# Shaping a minibinder against GDP-mannose pyrophosphatase

A phenylalanine sits on a strand of bacterial GDP-mannose pyrophosphatase, offering its aromatic ring to a binder's helices. Elsewhere in the site, a leucine-rich strand offers backbone hydrogen bonds. Our 94-residue minibinder starts out touching both.

Target sequence: MSISRWKKIKSREYHKNPFWTYKIDDFIIPSTGFKGVYYYVHTTGSSMIIPVTENNTLLLVKQYRYLNKKFSLEFPCGGVKEGATPEDTALLELREETGYSAESLENVGKFCPFNGVTDEYCHVYLAQKLVKSPKRRMILRRFLFMN

Starting binder: EEVVEINLDNFDPDEYKEDLDEYDQVIIILIRFAQKNPSFSPKQIQALLQLVQLMVNSGIDPKKILDLLKSLIDGKASAEEVIIKLIKFFAENR

Backbone model:
Amino acid sequence: MSISRWKKIKSREYHKNPFWTYKIDDFIIPSTGFKGVYYYVHTTGSSMIIPVTENNTLLLVKQYRYLNKKFSLEFPCGGVKEGATPEDTALLELREETGYSAESLENVGKFCPFNGVTDEYCHVYLAQKLVKSPKRRMILRRFLFMN
Amino acid sequence: EEVVEINLDNFDPDEYKEDLDEYDQVIIILIRFAQKNPSFSPKQIQALLQLVQLMVNSGIDPKKILDLLKSLIDGKASAEEVIIKLIKFFAENR
Repeated sequence: MSISRWKKIKSREYHKNPFWTYKIDDFIIPSTGFKGVYYYVHTTGSSMIIPVTENNTLLLVKQYRYLNKKFSLEFPCGGVKEGATPEDTALLELREETGYSAESLENVGKFCPFNGVTDEYCHVYLAQKLVKSPKRRMILRRFLFMN
Repeated sequence: EEVVEINLDNFDPDEYKEDLDEYDQVIIILIRFAQKNPSFSPKQIQALLQLVQLMVNSGIDPKKILDLLKSLIDGKASAEEVIIKLIKFFAENR
């Protein structure tokens, strides 16, 4: 049994905004010679934080989800800016969304929020030993395909 | 932006079904389960999250995964036992 990986021929950018890039790849499936076009959303990734307090509680944030027209309880989460790391992003987003920093932060995995549409990986961090760290400014929520 | 605290000791998914999506409810249940099991490690949490992601991406309803996990919370199953039960559930419900 042979499973052929698809091969990118070229990639081009159709649209870019502050949150993501719309890209189109020409590809070939080597085992069949089929040539196709794949439309997708490119991002630089995101970080999600699971903040657990010493009192065994989770800190979530209440967000308005414009596309769903409702409020949602969500883990703190934000997009990784160009030049930043997922870990630094996790600490930044935790502080800006909850007013806490963490003395213990551990990567517990990553996942693809919408793997048919975007190449985004969301990096998940367990945050413990939380310490109050006053917010300095509001950070605009980045576009994520999850939740 | 409002911060909401959820108590892991008595988390009830039905109380939050209108506010949390089912995938996030599964995550909370896994964290609660890990805290009750002293052998539970960050690597085991990672394995469980990846398994749940695979099941959801394969079309399994997160609510069914949530129901299975709720039945395991007070059984004191090891992380390996939870993983095995999820794999069996996945095989039976694909």

All structures and binding effects here are model predictions, not experimental findings. Each design adds mutations to the reference, the best binder so far, and is compared with it.

## 1. What does Val3Met + Leu20Phe do?

Binder Val3 rests against target Leu59 and Thr98, and binder Leu20 against target Leu73.

Prediction: This design binds much more weakly. The model cannot place it reliably, so contacts offer no explanation.

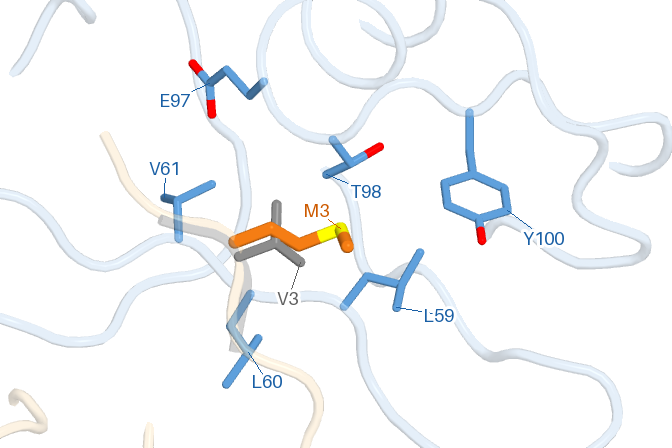
Val3Met near target Leu59 and Thr98, with the old side chain gray, the new one orange and target residues blue. Dashes in these pictures mark polar contacts in a single prediction; the text follows the consensus of the predictions, so the two can differ.

## 2. How does Glu1His + Tyr23Arg fare?

Binder Glu1 lies against the like-charged target Glu97, while binder Tyr23 meets target Phe111.

Prediction: Binding tightens, making this the reference. His1 touches target Val61 and hydrogen-bonds to target Gln63, while Arg23 only grazes target Phe111 and Pro113. Relief of charge repulsion may contribute.

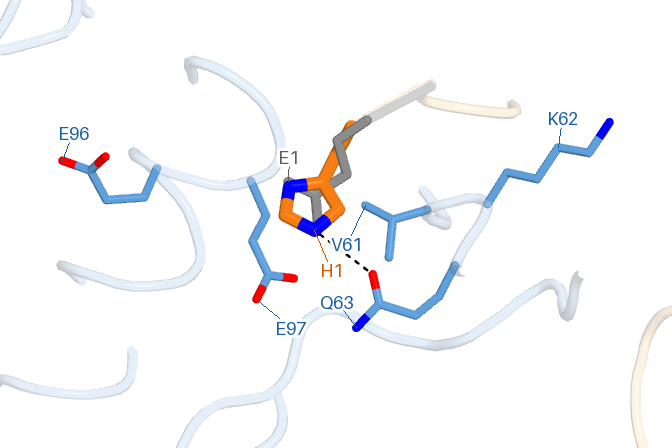
Glu1His near target Val61, Gln63 and Glu97.

## 3. What about Leu8Trp + Asp24Leu?

Binder Leu8 touches target Val52, Asn56 and Leu58, with a backbone hydrogen bond to Asn56. Binder Asp24 contacts target Phe75.

Prediction: Much weaker binding, with no trustworthy docked structure. Tryptophan may be too bulky here, though either mutation could be responsible.

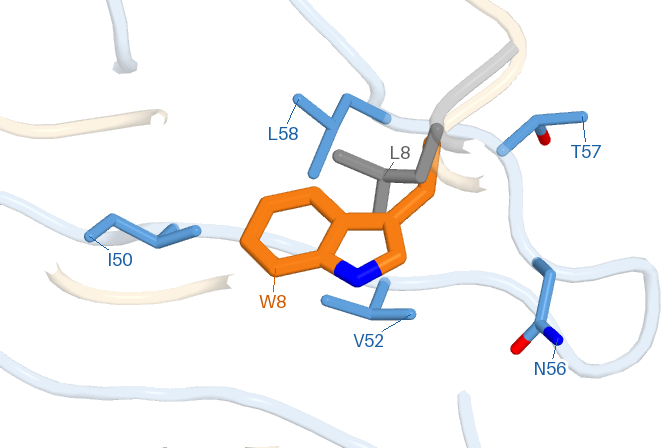
Leu8Trp near target Val52, Asn56 and Leu58.

## 4. Where does Asp24Gln + Gln53Ile + Val56Ile lead?

Binder Asp24 touches target Phe75 and binder Gln53 touches target Phe111. Binder Val56 has no lasting contact.

Prediction: The design binds more tightly and becomes the reference. Gln24 hydrogen-bonds to the backbone of target Leu73 and Phe75. Ile53 lies against target Gly109, Lys110 and Val124, while Ile56 reaches target Phe111. Broader nonpolar contact plausibly helps, but no mutation can claim the credit alone.

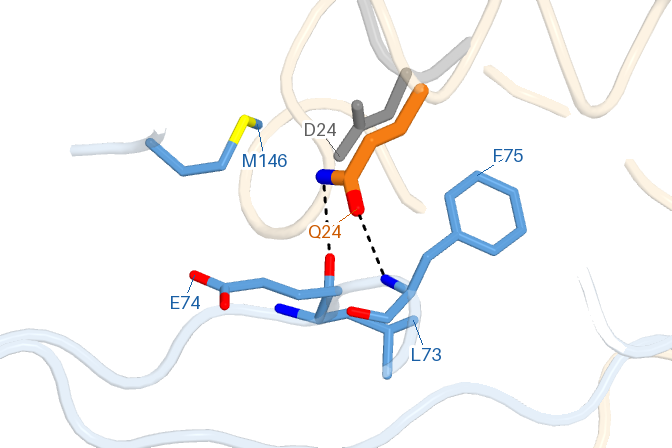
Asp24Gln near target Leu73, Glu74 and Phe75.

## 5. What follows from Leu8Lys + Asn57Gln?

Binder Leu8 lines target Asn56, Thr57 and Leu58. Binder Asn57 touches target Lys110 and Phe111 and hydrogen-bonds to the backbone of target Cys112.

Prediction: Binding is far weaker. Gln57 keeps its hydrogen bond but leaves Lys110, and Lys8 loses steady contact altogether. A charge probably suits the surface around Leu58 poorly.

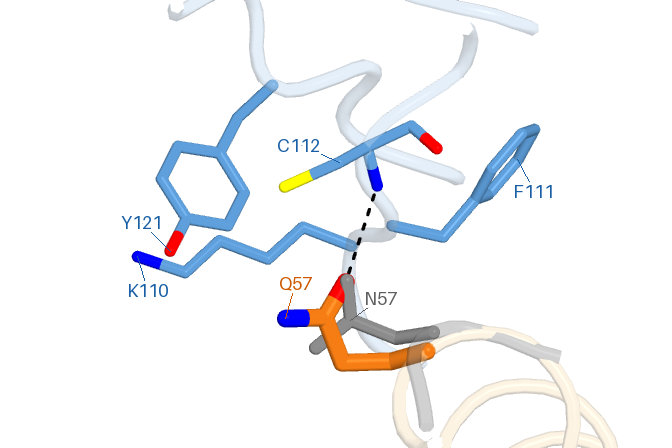
Asn57Gln near target Lys110, Phe111 and Cys112.

## 6. What does Val3Asp + Ile27Thr change?

Binder Val3 meets target Leu59 and Thr98, while binder Ile27 meets target Ile50 and Phe75.

Prediction: The design binds much more weakly, and its placement is uncertain. Both mutations put polar groups against largely nonpolar surfaces, a likely cost.

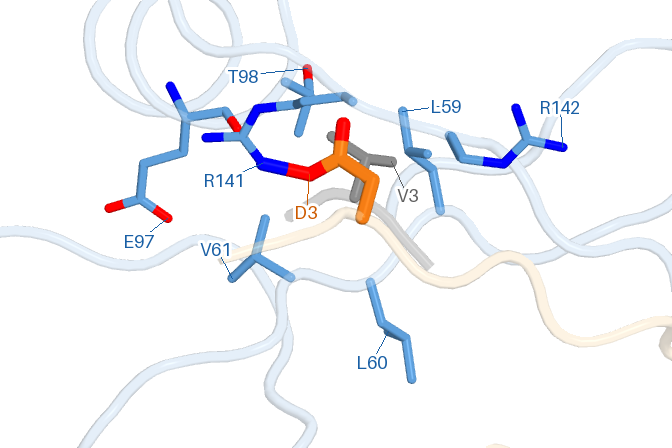
Val3Asp near target Leu59, Glu97 and Thr98.

## 7. How does Gln35Arg + Gln50Lys compare?

Binder Gln35 touches target Asn56, and binder Gln50 touches target Val108.

Prediction: Tighter binding gives us a new reference. Arg35 lies against target Val52 and hydrogen-bonds to Asn56. Lys50 keeps Val108 and forms a salt bridge with target Glu106. Both long side chains seem to combine packing with a polar interaction at the tip.

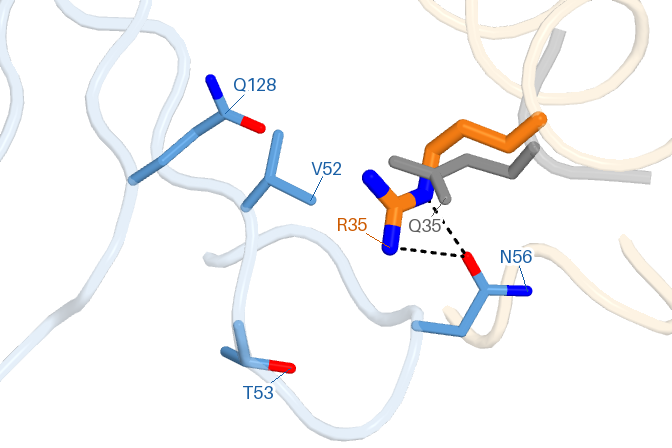
Gln35Arg near target Val52 and Asn56.

## 8. What happens with Ile31Ser?

Binder Ile31 only brushes target Ile50 and Leu58.

Prediction: Binding weakens sharply. Ser31 brushes the same residues, so local contacts explain little. Elsewhere, binder Lys50 loses its salt bridge and binder Gln24 its hydrogen bonds. Isoleucine may support the binder's own fold.

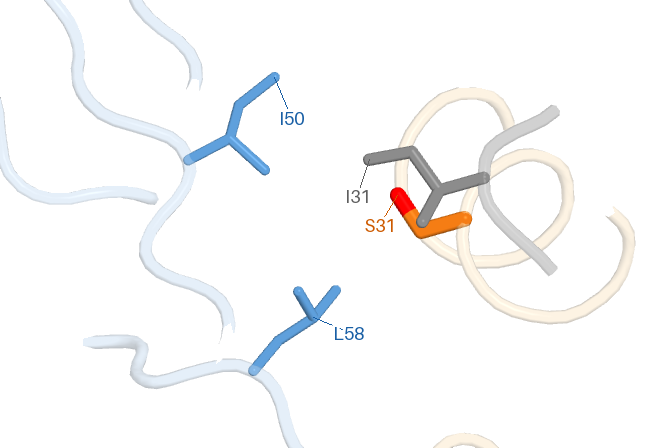
Ile31Ser near target Ile50 and Leu58.

## 9. What comes of Val3Phe + Leu8Met?

Binder Val3 contacts target Leu59 and Thr98, while binder Leu8 contacts target Asn56 and Leu58.

Prediction: This pair binds more weakly. Both replacements keep those partners, and Met8 adds target Thr57. The contacts give no clear cause, though side-chain shape may matter.

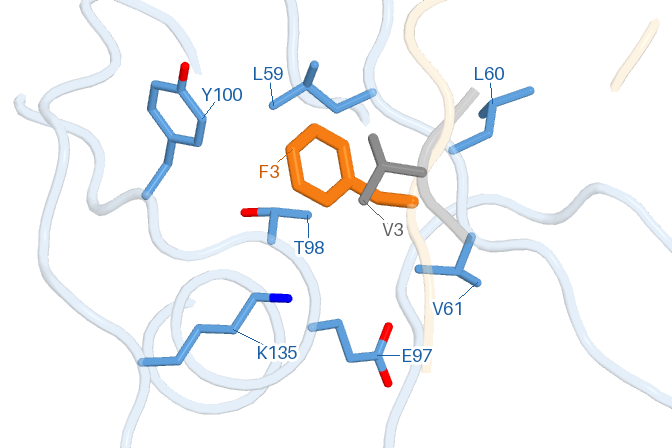
Val3Phe near target Leu59 and Thr98.

## 10. What is the effect of Glu2Gln + Asp9Glu?

Binder Glu2 lies against target Lys62 and pairs with its backbone. Binder Asp9 hydrogen-bonds to target Asn56.

Prediction: Binding is about the same, and the reference stays. Both replacements preserve these interactions, suggesting that the charge at position 2 is dispensable.

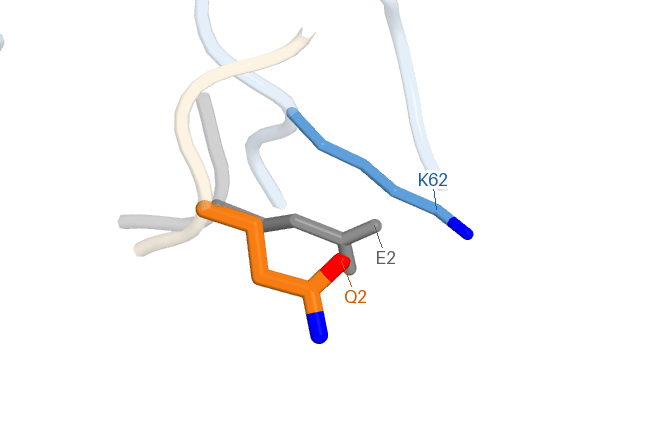
Glu2Gln beside target Lys62.

## 11. And Glu2Asp + Leu8Val?

Binder Glu2 runs alongside target Lys62, and binder Leu8 alongside target Asn56 and Leu58.

Prediction: The binder holds more weakly. Backbone hydrogen bonds survive and Val8 keeps its partners, but Asp2 no longer packs against Lys62. Shorter side chains may cover the target less well.

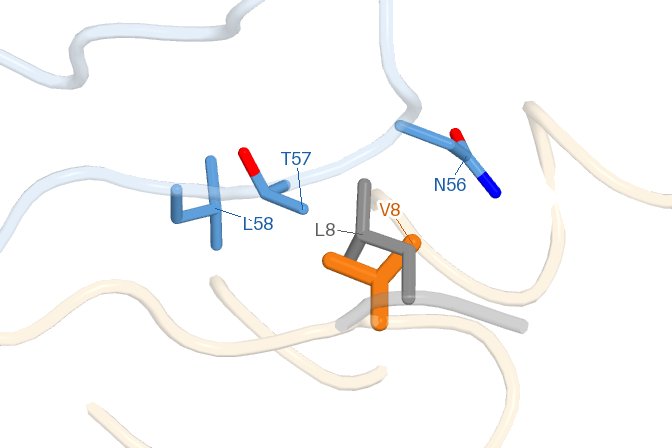
Leu8Val near target Asn56 and Leu58.

## 12. What does His1Leu bring?

Binder His1 hydrogen-bonds to target Gln63 and touches target Glu97.

Prediction: Binding is essentially unchanged, so His1 stays. Leu1 touches both residues without the hydrogen bond, which therefore seems to matter little.

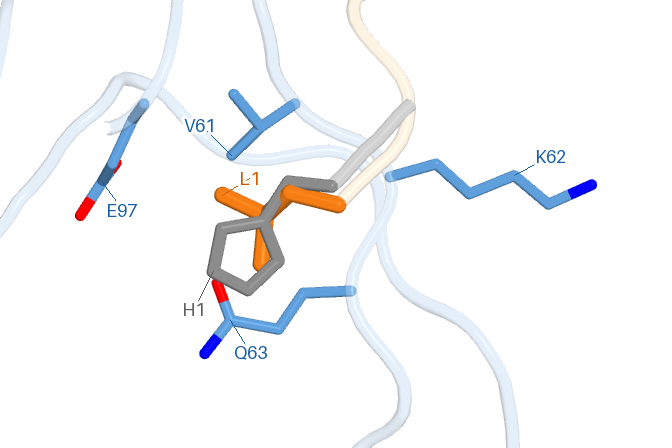
His1Leu near target Gln63 and Glu97.

## 13. How does Glu2Asp + Leu8Tyr + Leu20Gly turn out?

Binder Glu2 meets target Lys62, binder Leu8 meets target Asn56 and Leu58, and binder Leu20 meets target Leu73.

Prediction: Far weaker binding. Asp2 keeps only its backbone bond, while Tyr8 and Gly20 lose steady contact. Their binder neighbors Asp9 and Asp19 also let go, suggesting that both loops shift.

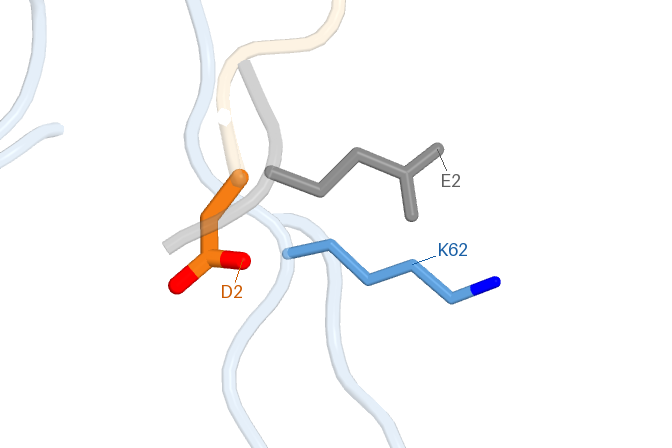
Glu2Asp beside target Lys62.

## 14. What does Asp19Leu do?

Binder Asp19 touches target Leu73, and their backbones share a hydrogen bond.

Prediction: This design binds more tightly and takes over as the reference. Leu19 keeps both interactions and adds target Phe71. Leucine likely suits this greasy patch better than a charge does, even though binder Gln24 loses its hydrogen bonds.

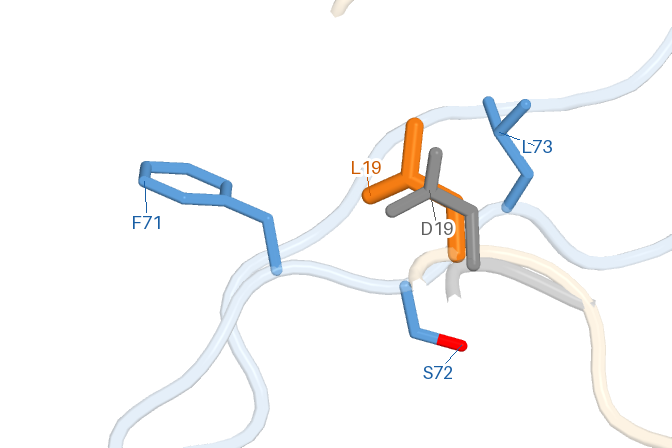
Asp19Leu near target Phe71 and Leu73.

## 15. What about Glu5Arg + Leu8Met + Leu49Ile?

Binder Glu5 hydrogen-bonds to target Thr57 and touches target Leu59. Binder Leu8 contacts target Asn56 and Leu58, and binder Leu49 contacts target Val108 and Leu126.

Prediction: Binding weakens. Arg5 trades Thr57 for a hydrogen bond to target Tyr100, while Met8 and Ile49 keep their partners. The trade may be unfavorable, but Met8 also appears in design 9, so the cause stays open.

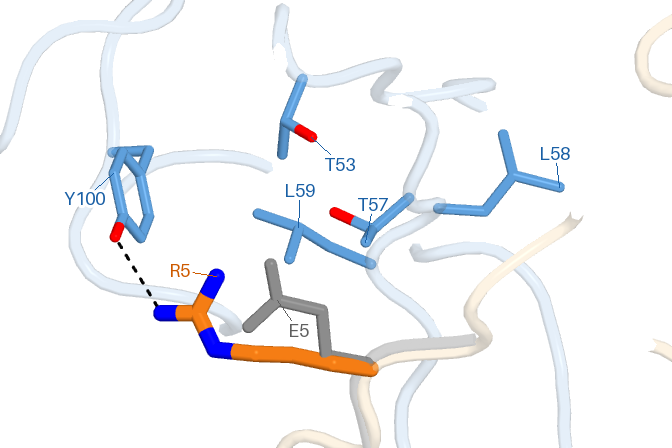
Glu5Arg near target Thr57, Leu59 and Tyr100.

## 16. Where does Asn7Asp + Pro42Asn land?

Binder Asn7 skims target Asn56 and Thr57. Binder Pro42 has no stable contact.

Prediction: There is no real change, and the reference stands. Asp7 remains peripheral, and Asn42 hydrogen-bonds to target Gln128. Binder Ile6 loses its packing against target Leu60, perhaps offsetting any gain.

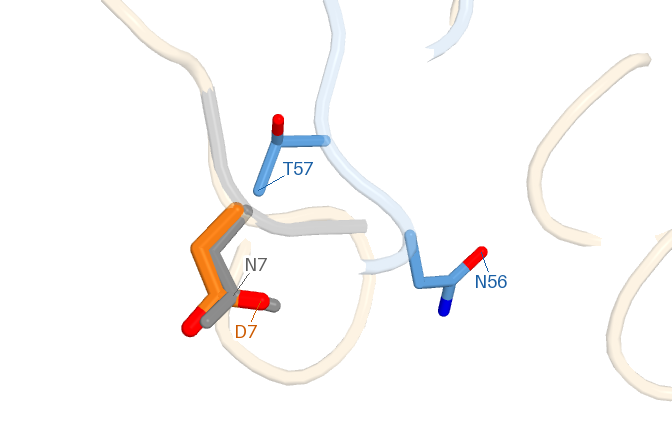
Asn7Asp near target Asn56 and Thr57.

## What this target wants

Design 14 is the best overall, predicted to bind much more tightly than the start, with a confidently modelled interface. It carries Glu1His + Asp19Leu + Tyr23Arg + Asp24Gln + Gln35Arg + Gln50Lys + Gln53Ile + Val56Ile.

Final binder: HEVVEINLDNFDPDEYKELLDERQQVIIILIRFARKNPSFSPKQIQALLKLVILMINSGIDPKKILDLLKSLIDGKASAEEVIIKLIKFFAENR

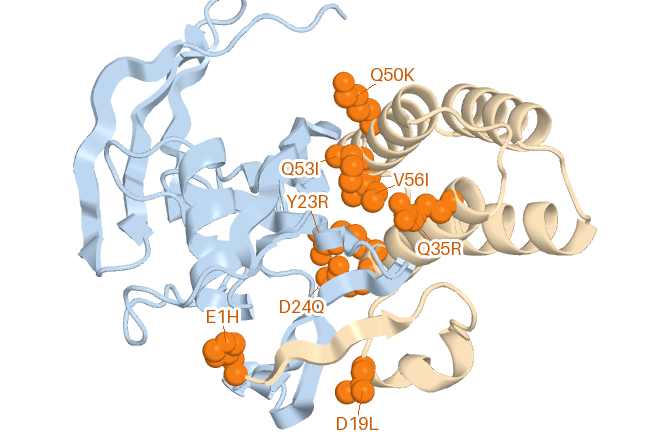
The final complex, with the target pale blue, the binder pale orange and side chains that differ from the start as orange spheres.

The predictions favor a binder strand whose residues 2, 4 and 6 pair with the backbone of target Lys62, Leu60 and Leu58, flanked by Val3 and Leu8. Every design replacing either of these two is predicted to bind more weakly, though always alongside other mutations.

They also favor nonpolar binder side chains over the target's greasy patches: Leu19 and Leu20 at target Leu73, Ile27 at target Ile50 and Phe75, and Ile53 and Ile56 around target Val124 and Phe111. Polar binder residues fit where they have partners, with Arg35 at target Asn56, Lys50 at target Glu106 and Asn57 at the backbone of target Cys112.

Binder position 1 accepts histidine or leucine, and position 2 glutamate or glutamine. The predictions argue against serine at 31 and, less directly, against acidic residues at 1 and 3, shortening at 2, and aromatic or charged side chains at 8.